Biochemist: Our target is an antibiotic biosynthesis monooxygenase from Alteromonadaceae. The site is a largely helical surface bordered by strands, and the binder is an antibody Fv.

Target: MYIVTVKFLINEGQMQAFMPAMLKQAEDSLSNEEACTVFDVAVSENNPNLVFLYEIYNSKADFEYHLETEHFKTFSDRVGPLVADKQVECFHLQK

Starting Fv: VH: QVQLVESGGGVVQPGRSLRLSCAASGFDFEDHNIHWVRQAPGKGLEWVAVISGGGDRQYSVDSVKGRFTISRDNSKNTLFLQMNSLRAEDTAVYYCAKRGLDPEEMLGLAVWGQGTTVTVSS VL: QSVLTQPPSVSAAPGQKVTISCSGSSSIIDKSFISWYQQLPGTAPKLLIYDDNKRASGIPDRFSGSKSGTSTTLGITGLQTGDEADYYCGTWDDKKKRRVFGGGTKLTVL

A model of the two together, with the target as the first chain:
Amino acid sequence: MYIVTVKFLINEGQMQAFMPAMLKQAEDSLSNEEACTVFDVAVSENNPNLVFLYEIYNSKADFEYHLETEHFKTFSDRVGPLVADKQVECFHLQK
Amino acid sequence: QVQLVESGGGVVQPGRSLRLSCAASGFDFEDHNIHWVRQAPGKGLEWVAVISGGGDRQYSVDSVKGRFTISRDNSKNTLFLQMNSLRAEDTAVYYCAKRGLDPEEMLGLAVWGQGTTVTVSS
Amino acid sequence: QSVLTQPPSVSAAPGQKVTISCSGSSSIIDKSFISWYQQLPGTAPKLLIYDDNKRASGIPDRFSGSKSGTSTTLGITGLQTGDEADYYCGTWDDKKKRRVFGGGTKLTVL
């Protein structure tokens, strides 16, 4: 199991455009990728412009495939202008 | 160090078979989708096939479907290309290639072997 | 037949700049991330640019990638004689489950 975490810092005033696209990407990933088993989207308690993703794939190779999907490219292009910063961390699940 | 090394190329007659190998080292082989890309003499790059990390998904270019089979043995860190019913137009240098190790970046094909040459001539 | 179209050749003098275009259908260009490769004579291809405009590790900043509309471009400034090579664009066509490359562009440094 391969865990991917993402933190998006959203530009001021852009959350209304960002969140619908983010939720669609989560749904597309879960419905179109058999190997994507978890895709959680959360907003920070202390910063309403900070969004956290928690994603699980069967393997790193399955995350590699996710990055080449049309639905990921569509999402990436739509939200790119809305995002001030993006941080990605990846982990191999041990328990 | 991350490395891919192809082998098994040679000179064969049309209609014959050849099996290419790609030995991998320096990374967790099962974590990566691996590609075969070929280049005919004096020509450009042509993608041939890809196999998923677990081996459960394989895709190939239409011109080789039914003739070439991509496979992997994760216990031996080895990728294979079984080439049957070879034609003159399959003459090329064959590379194995994969994306980079950086898990957060969407790298193109960052790691290439040196290639192995297949010549199909009568 | 190449799905991605590149000019067959370009040339410029040392120190100058050159651009190499890569065009295709909107269903490919708009739906995928473009990468660029350099192939020196007698060697395997080398990744220059990934994700449309990001430089691969160790690639000098005189190499750049850009995308505008349905076309993508590799830019090379401060041309050196060692830049003389073949250049390819490439991407994953997710709809057809295949990787495609442009036909290649030979860069001559005069």

Structural biologist: Every structure, gain, loss and tie here is computed, not measured. Numbering is sequential along each chain. HC and LC mark the binder's heavy and light chains, and unprefixed residues are the target's. Initially, HC loops meet K60, A61, E64, E68, V88 and C90, while LC loops cover much of Y65 to K73. Each mutant is built on and compared with the best design so far, the reference.

Biochemist: Is HC R99N/LC W92N/LC D94K/LC R99N predicted to strengthen or weaken binding?

Structural biologist: Predicted to weaken it greatly. In the reference, both arginines form salt bridges with E68, LC W92 packs against it, and LC D94 hydrogen-bonds to the E70 backbone. The mutant cannot be placed reliably, so no single edit takes the blame.

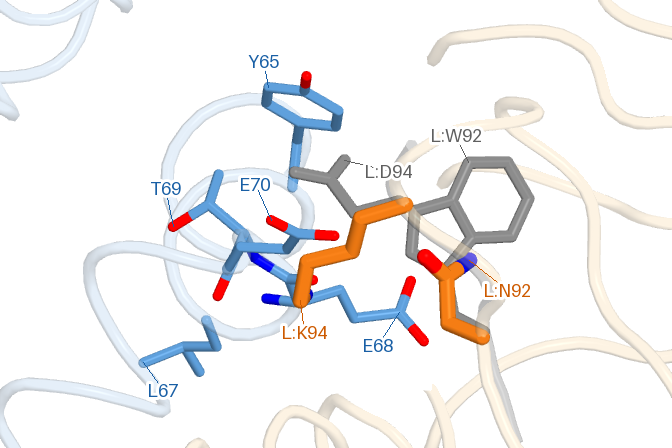
LC D94K/LC W92N overlaid on the reference pose near E68, T69 and E70, with old side chains gray, new ones orange and target residues blue. The close-ups each come from a single predicted structure, whose polar contacts are dashed; only those that persist from model to model count as bonds in the text.

Biochemist: Does HC E30T/LC S32T/LC K97A/LC R99K loosen or tighten the grip?

Structural biologist: It sharply loosens the predicted grip, leaving no dependable pose. HC E30 and LC S32 only graze the target, whereas LC K97 hydrogen-bonds to Y65 and LC R99 pairs with E68, making those two the likelier suspects.

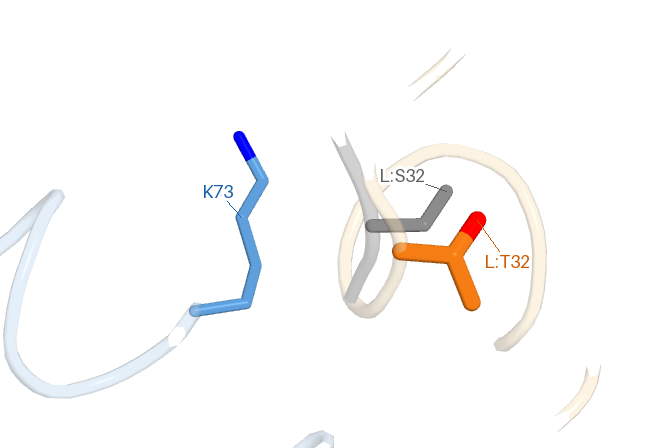
LC S32T beside target K73.

Biochemist: Does LC D30E lose or gain affinity?

Structural biologist: Neither, as modelled, so the reference stays. Either acid at this CDR-L1 position merely brushes K73 and D77, and the extra length finds no new partner.

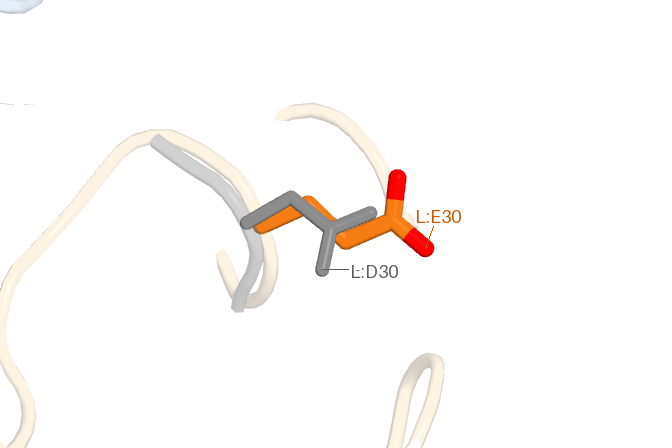
LC D30E, with no target residue close enough to draw.

Biochemist: Is HC M106E expected to strengthen or weaken binding?

Structural biologist: Neither; predicted binding stays about the same, and the edit is dropped. Neither side chain makes a steady target contact from this spot in CDR-H3.

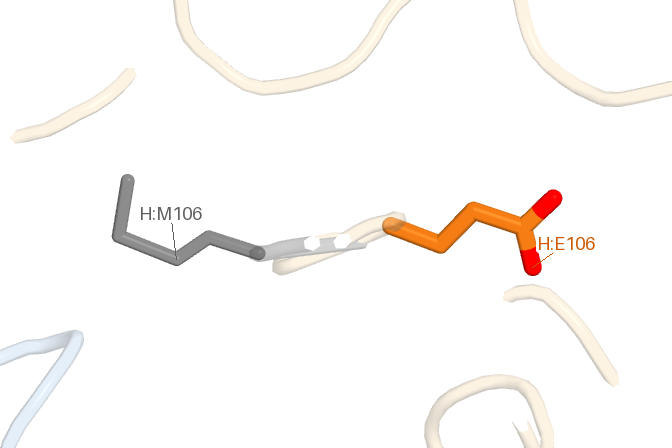
HC M106E, with the old binder overlaid on the new pose and no target residue nearby.

Biochemist: What does LC S27G do to the grip?

Structural biologist: The computed grip is essentially unchanged, and serine stays. A faint contact with E70 disappears, as does HC E104's packing against V88, suggesting that neither contributes much.

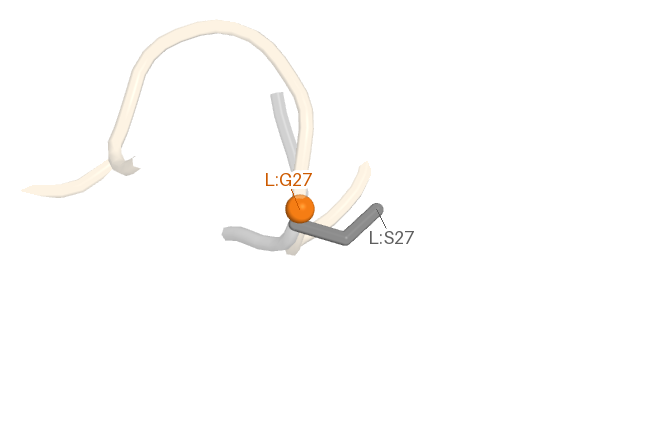
LC S27G, with no target residue in drawing range.

Biochemist: Does HC G54D lose or gain affinity against the reference?

Structural biologist: Neither is predicted, so it isn't kept. This CDR-H2 position has no steady contact before or after. Elsewhere, LC D94 gains a hydrogen bond to Y65 without evident benefit.

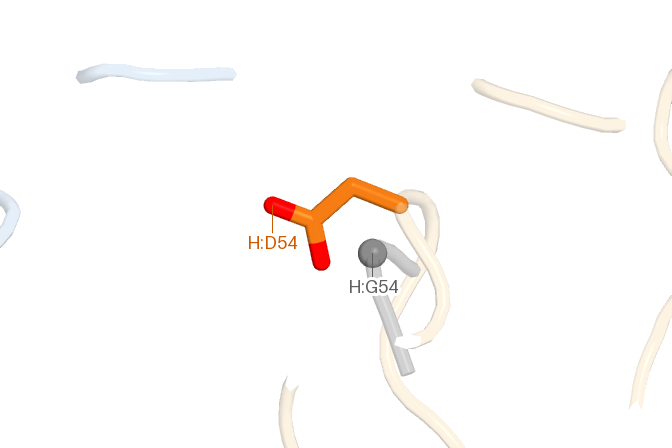
HC G54D, with no target residue near enough to show.

Biochemist: Should HC H32N/HC P103V/LC K31Y/LC S32D strengthen or weaken binding?

Structural biologist: Predicted binding is far weaker. In the reference, HC P103 rests on C90 and LC K31 on E70, while the other two skim the surface. Removing a positive charge and adding an acid may suit this acidic site poorly, but without a trustworthy pose that is conjecture.

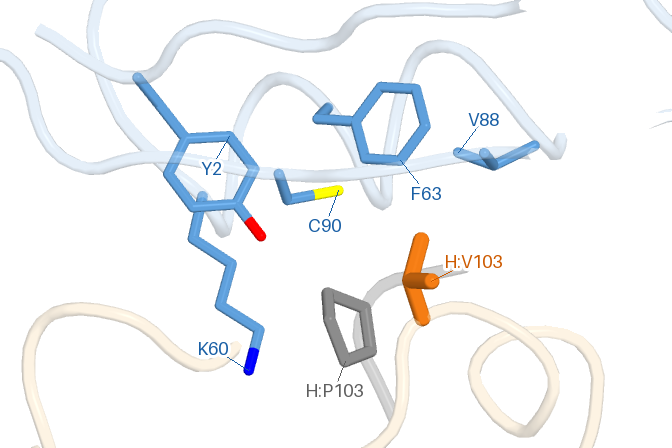
HC P103V among target K60, F63, V88 and C90.

Biochemist: Does LC K97W weaken or strengthen the grip?

Structural biologist: It weakens the modelled grip. This CDR-L3 lysine hydrogen-bonds to Y65, whereas tryptophan only packs against it. Aromatic contact apparently doesn't repay the lost polar bond.

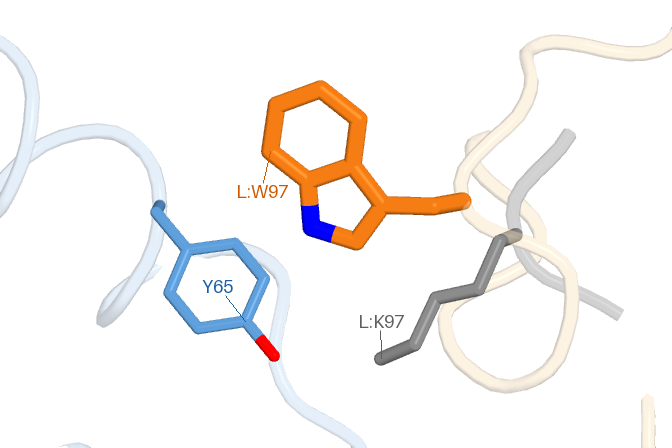
LC K97W beside target Y65.

Biochemist: Does HC R57P/HC R99G/HC L101V/LC D94G lose or gain affinity?

Structural biologist: It loses much predicted affinity, and its placement is uncertain. The glycines remove HC R99's side chain from E64 and E68, and LC D94's from T69 and E70. Glycine and proline could also reshape the loops, but these effects can't be separated.

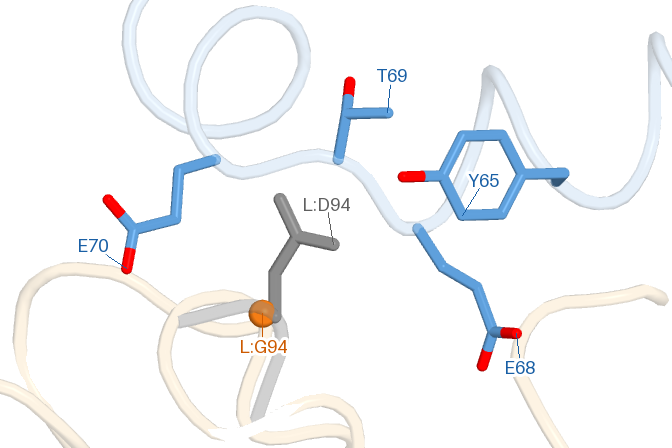
LC D94G overlaid on the reference pose near Y65, E68, T69 and E70.

Biochemist: Is LC K97L predicted to strengthen or weaken binding?

Structural biologist: Predicted to weaken it greatly. Leucine loses the Y65 hydrogen bond and keeps no steady contact. Tryptophan at least retains packing, which may explain its smaller penalty.

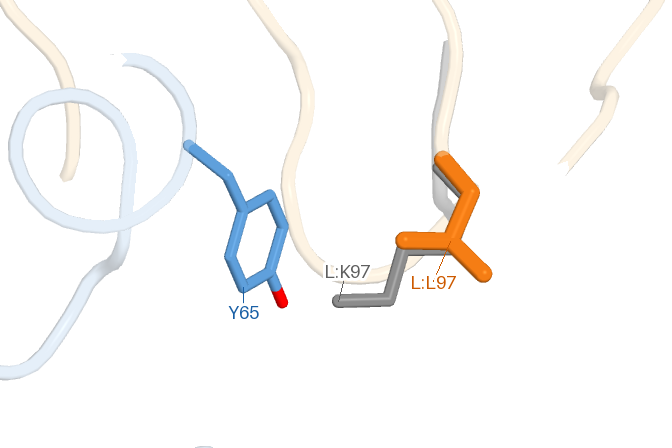
LC K97L near target Y65.

Biochemist: Does HC R99L loosen or tighten the grip?

Structural biologist: It tightens the predicted grip and becomes the reference. This CDR-H3 leucine gives up the E68 salt bridge but still packs against E64 and E68, and HC N33 gains contact with E64. Packing seems to matter more than charge here, perhaps because LC R99 already supplies E68 with a positive partner.

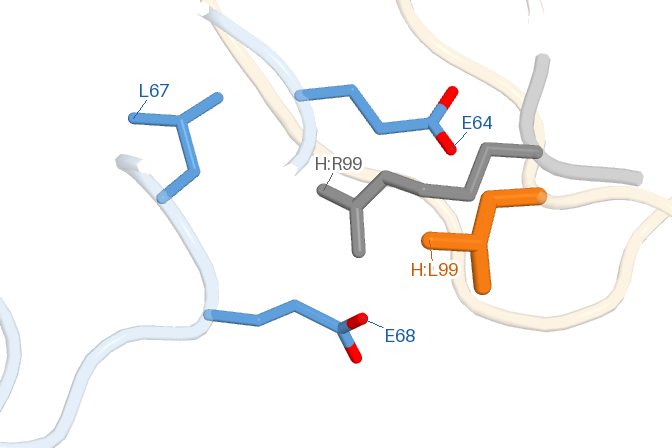
HC R99L beside target E64, L67 and E68.

Biochemist: Does LC D94R lose or gain affinity against that new reference?

Structural biologist: It loses heavily in the prediction, with no credible pose. Aspartate fits against T69 and E70 and bonds to the E70 backbone. A long, positive arginine probably cannot reproduce that close fit.

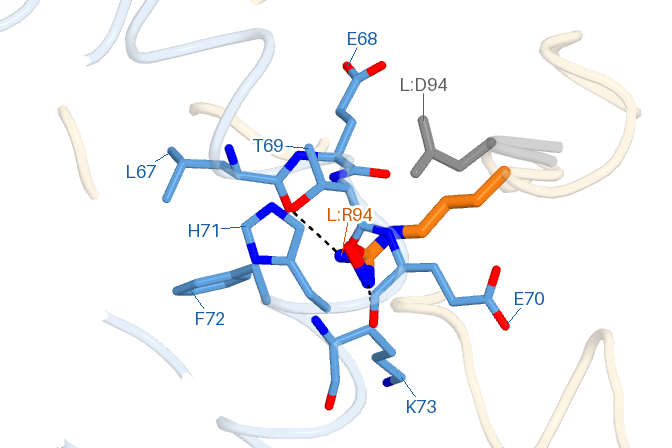
LC D94R alongside target residues L67 through K73.

Biochemist: Is HC L99R/HC E104W/HC M106N/LC K31E expected to strengthen or weaken binding?

Structural biologist: Expected to weaken it markedly. HC W104 adds contact with F63, but HC N106 loses the packing on L67 and E68 that methionine makes in this reference. LC E31 puts a negative charge beside E70, and HC L99R undoes the earlier favorable edit, despite bonding to the E64 backbone. Any of these could contribute.

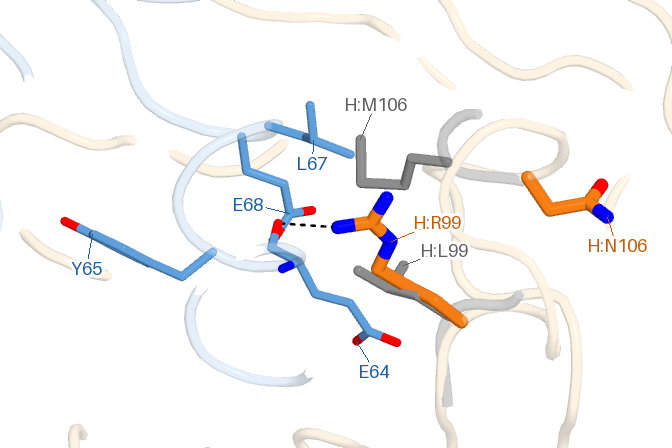
HC L99R/HC M106N near target E64, Y65, L67 and E68.

Biochemist: Does HC G53Q weaken or strengthen the grip?

Structural biologist: The computed grip is far weaker, and no reliable pose emerges. This CDR-H2 glycine just touches A61, so there may be no room for a side chain.

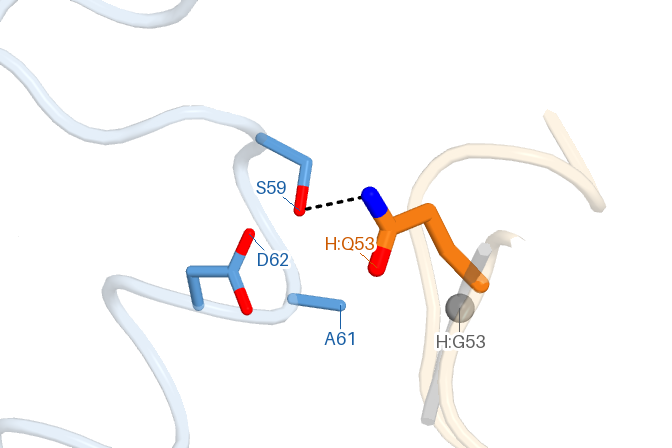
HC G53Q near target S59, A61 and D62.

Biochemist: Does HC L101D/HC D102S/HC P103V/LC I34M lose or gain affinity?

Structural biologist: It gains greatly in predicted affinity, and all four edits enter the reference. HC D101 trades leucine's packing on K60 and E64 for a salt bridge with K60. HC S102 settles against F63 and E64, and HC V103 against C90, where their predecessors in the outgoing reference lack steady contacts. LC position 34 has none either way. Shifting the acid along CDR-H3 plausibly matches it to the lysine, but no edit is isolated. HC P103V also appears in an earlier, much poorer mutant.

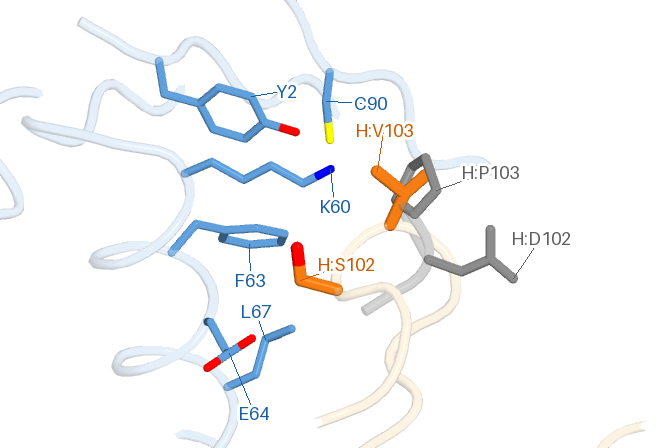
HC D102S/HC P103V near K60, F63, E64 and C90, with the old binder overlaid on the new pose.

Biochemist: Is HC E105D predicted to strengthen or weaken binding?

Structural biologist: Predicted to weaken it. Glutamate lies against L67 and forms a salt bridge with K86, while aspartate, one carbon shorter, hardly reaches either. HC S102 and HC V103 also lose their packing, so that reach may steady the whole loop.

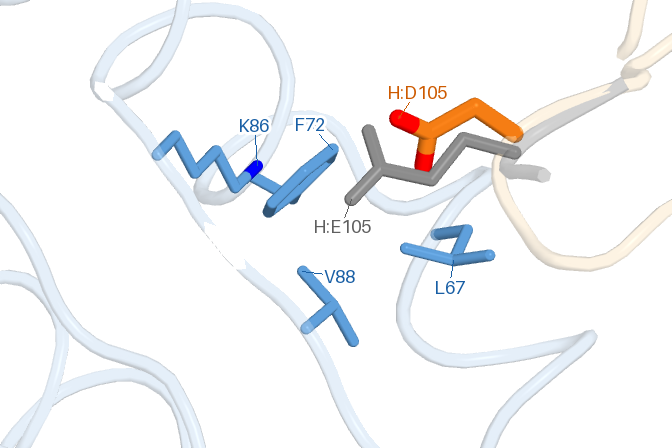
HC E105D near target L67, F72, K86 and V88.

Biochemist: Does HC N33Y/HC E105Y/LC S27K/LC D94S loosen or tighten the grip?

Structural biologist: It greatly loosens the modelled grip. HC Y33 contacts A61 and Y65 but forfeits hydrogen bonds to E64 and the A61 backbone. HC Y105 spreads over F63, L67, F72, K86 and V88 but loses the salt bridge. LC S94 keeps the E70 backbone bond with less packing, and LC K27 stays peripheral. HC S102 also loses E64, and HC V103 loses C90. The added aromatic packing apparently cannot offset the combined losses.

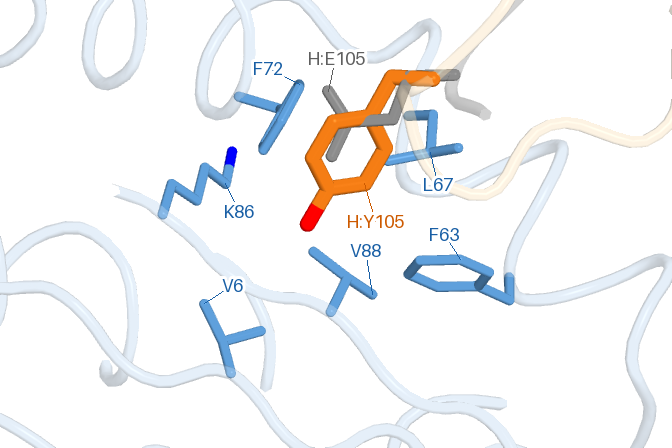
HC E105Y among target F63, L67, F72, K86 and V88.

Biochemist: Which design is best overall?

Structural biologist: The one carrying HC R99L/HC L101D/HC D102S/HC P103V/LC I34M. It is predicted to bind far better than the start, with a confidently modelled interface.

Final Fv: VH: QVQLVESGGGVVQPGRSLRLSCAASGFDFEDHNIHWVRQAPGKGLEWVAVISGGGDRQYSVDSVKGRFTISRDNSKNTLFLQMNSLRAEDTAVYYCAKLGDSVEEMLGLAVWGQGTTVTVSS VL: QSVLTQPPSVSAAPGQKVTISCSGSSSIIDKSFMSWYQQLPGTAPKLLIYDDNKRASGIPDRFSGSKSGTSTTLGITGLQTGDEADYYCGTWDDKKKRRVFGGGTKLTVL

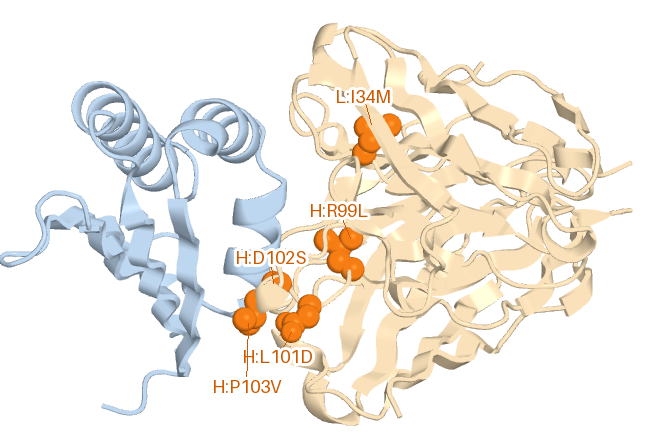
The whole final complex, with the target pale blue, the binder pale orange and side chains that differ from the start as orange spheres.

Biochemist: So what does this target want from a binder?

Structural biologist: The predictions favor packing across E64, L67 and E68, surrounded by well-placed polar partners. In CDR-H3, that means leucine at HC 99 and a full-length glutamate at HC 105 to reach K86. HC D101 against K60, with compact HC S102 and HC V103 toward F63 and C90, is supported only as part of a group. In CDR-L3, they favor aspartate at LC 94 for the E70 backbone and lysine at LC 97 for Y65. HC N33's hydrogen bonds and the contacts of LC W92 and LC R99 with E68 persist too, though none is tested alone.

The predictions disfavor glutamine's bulk at HC 53, arginine at LC 94, hydrophobic replacements at LC 97 and a shorter acid at HC 105. They also suggest that touching more of the target is no substitute for keeping those specific polar bonds.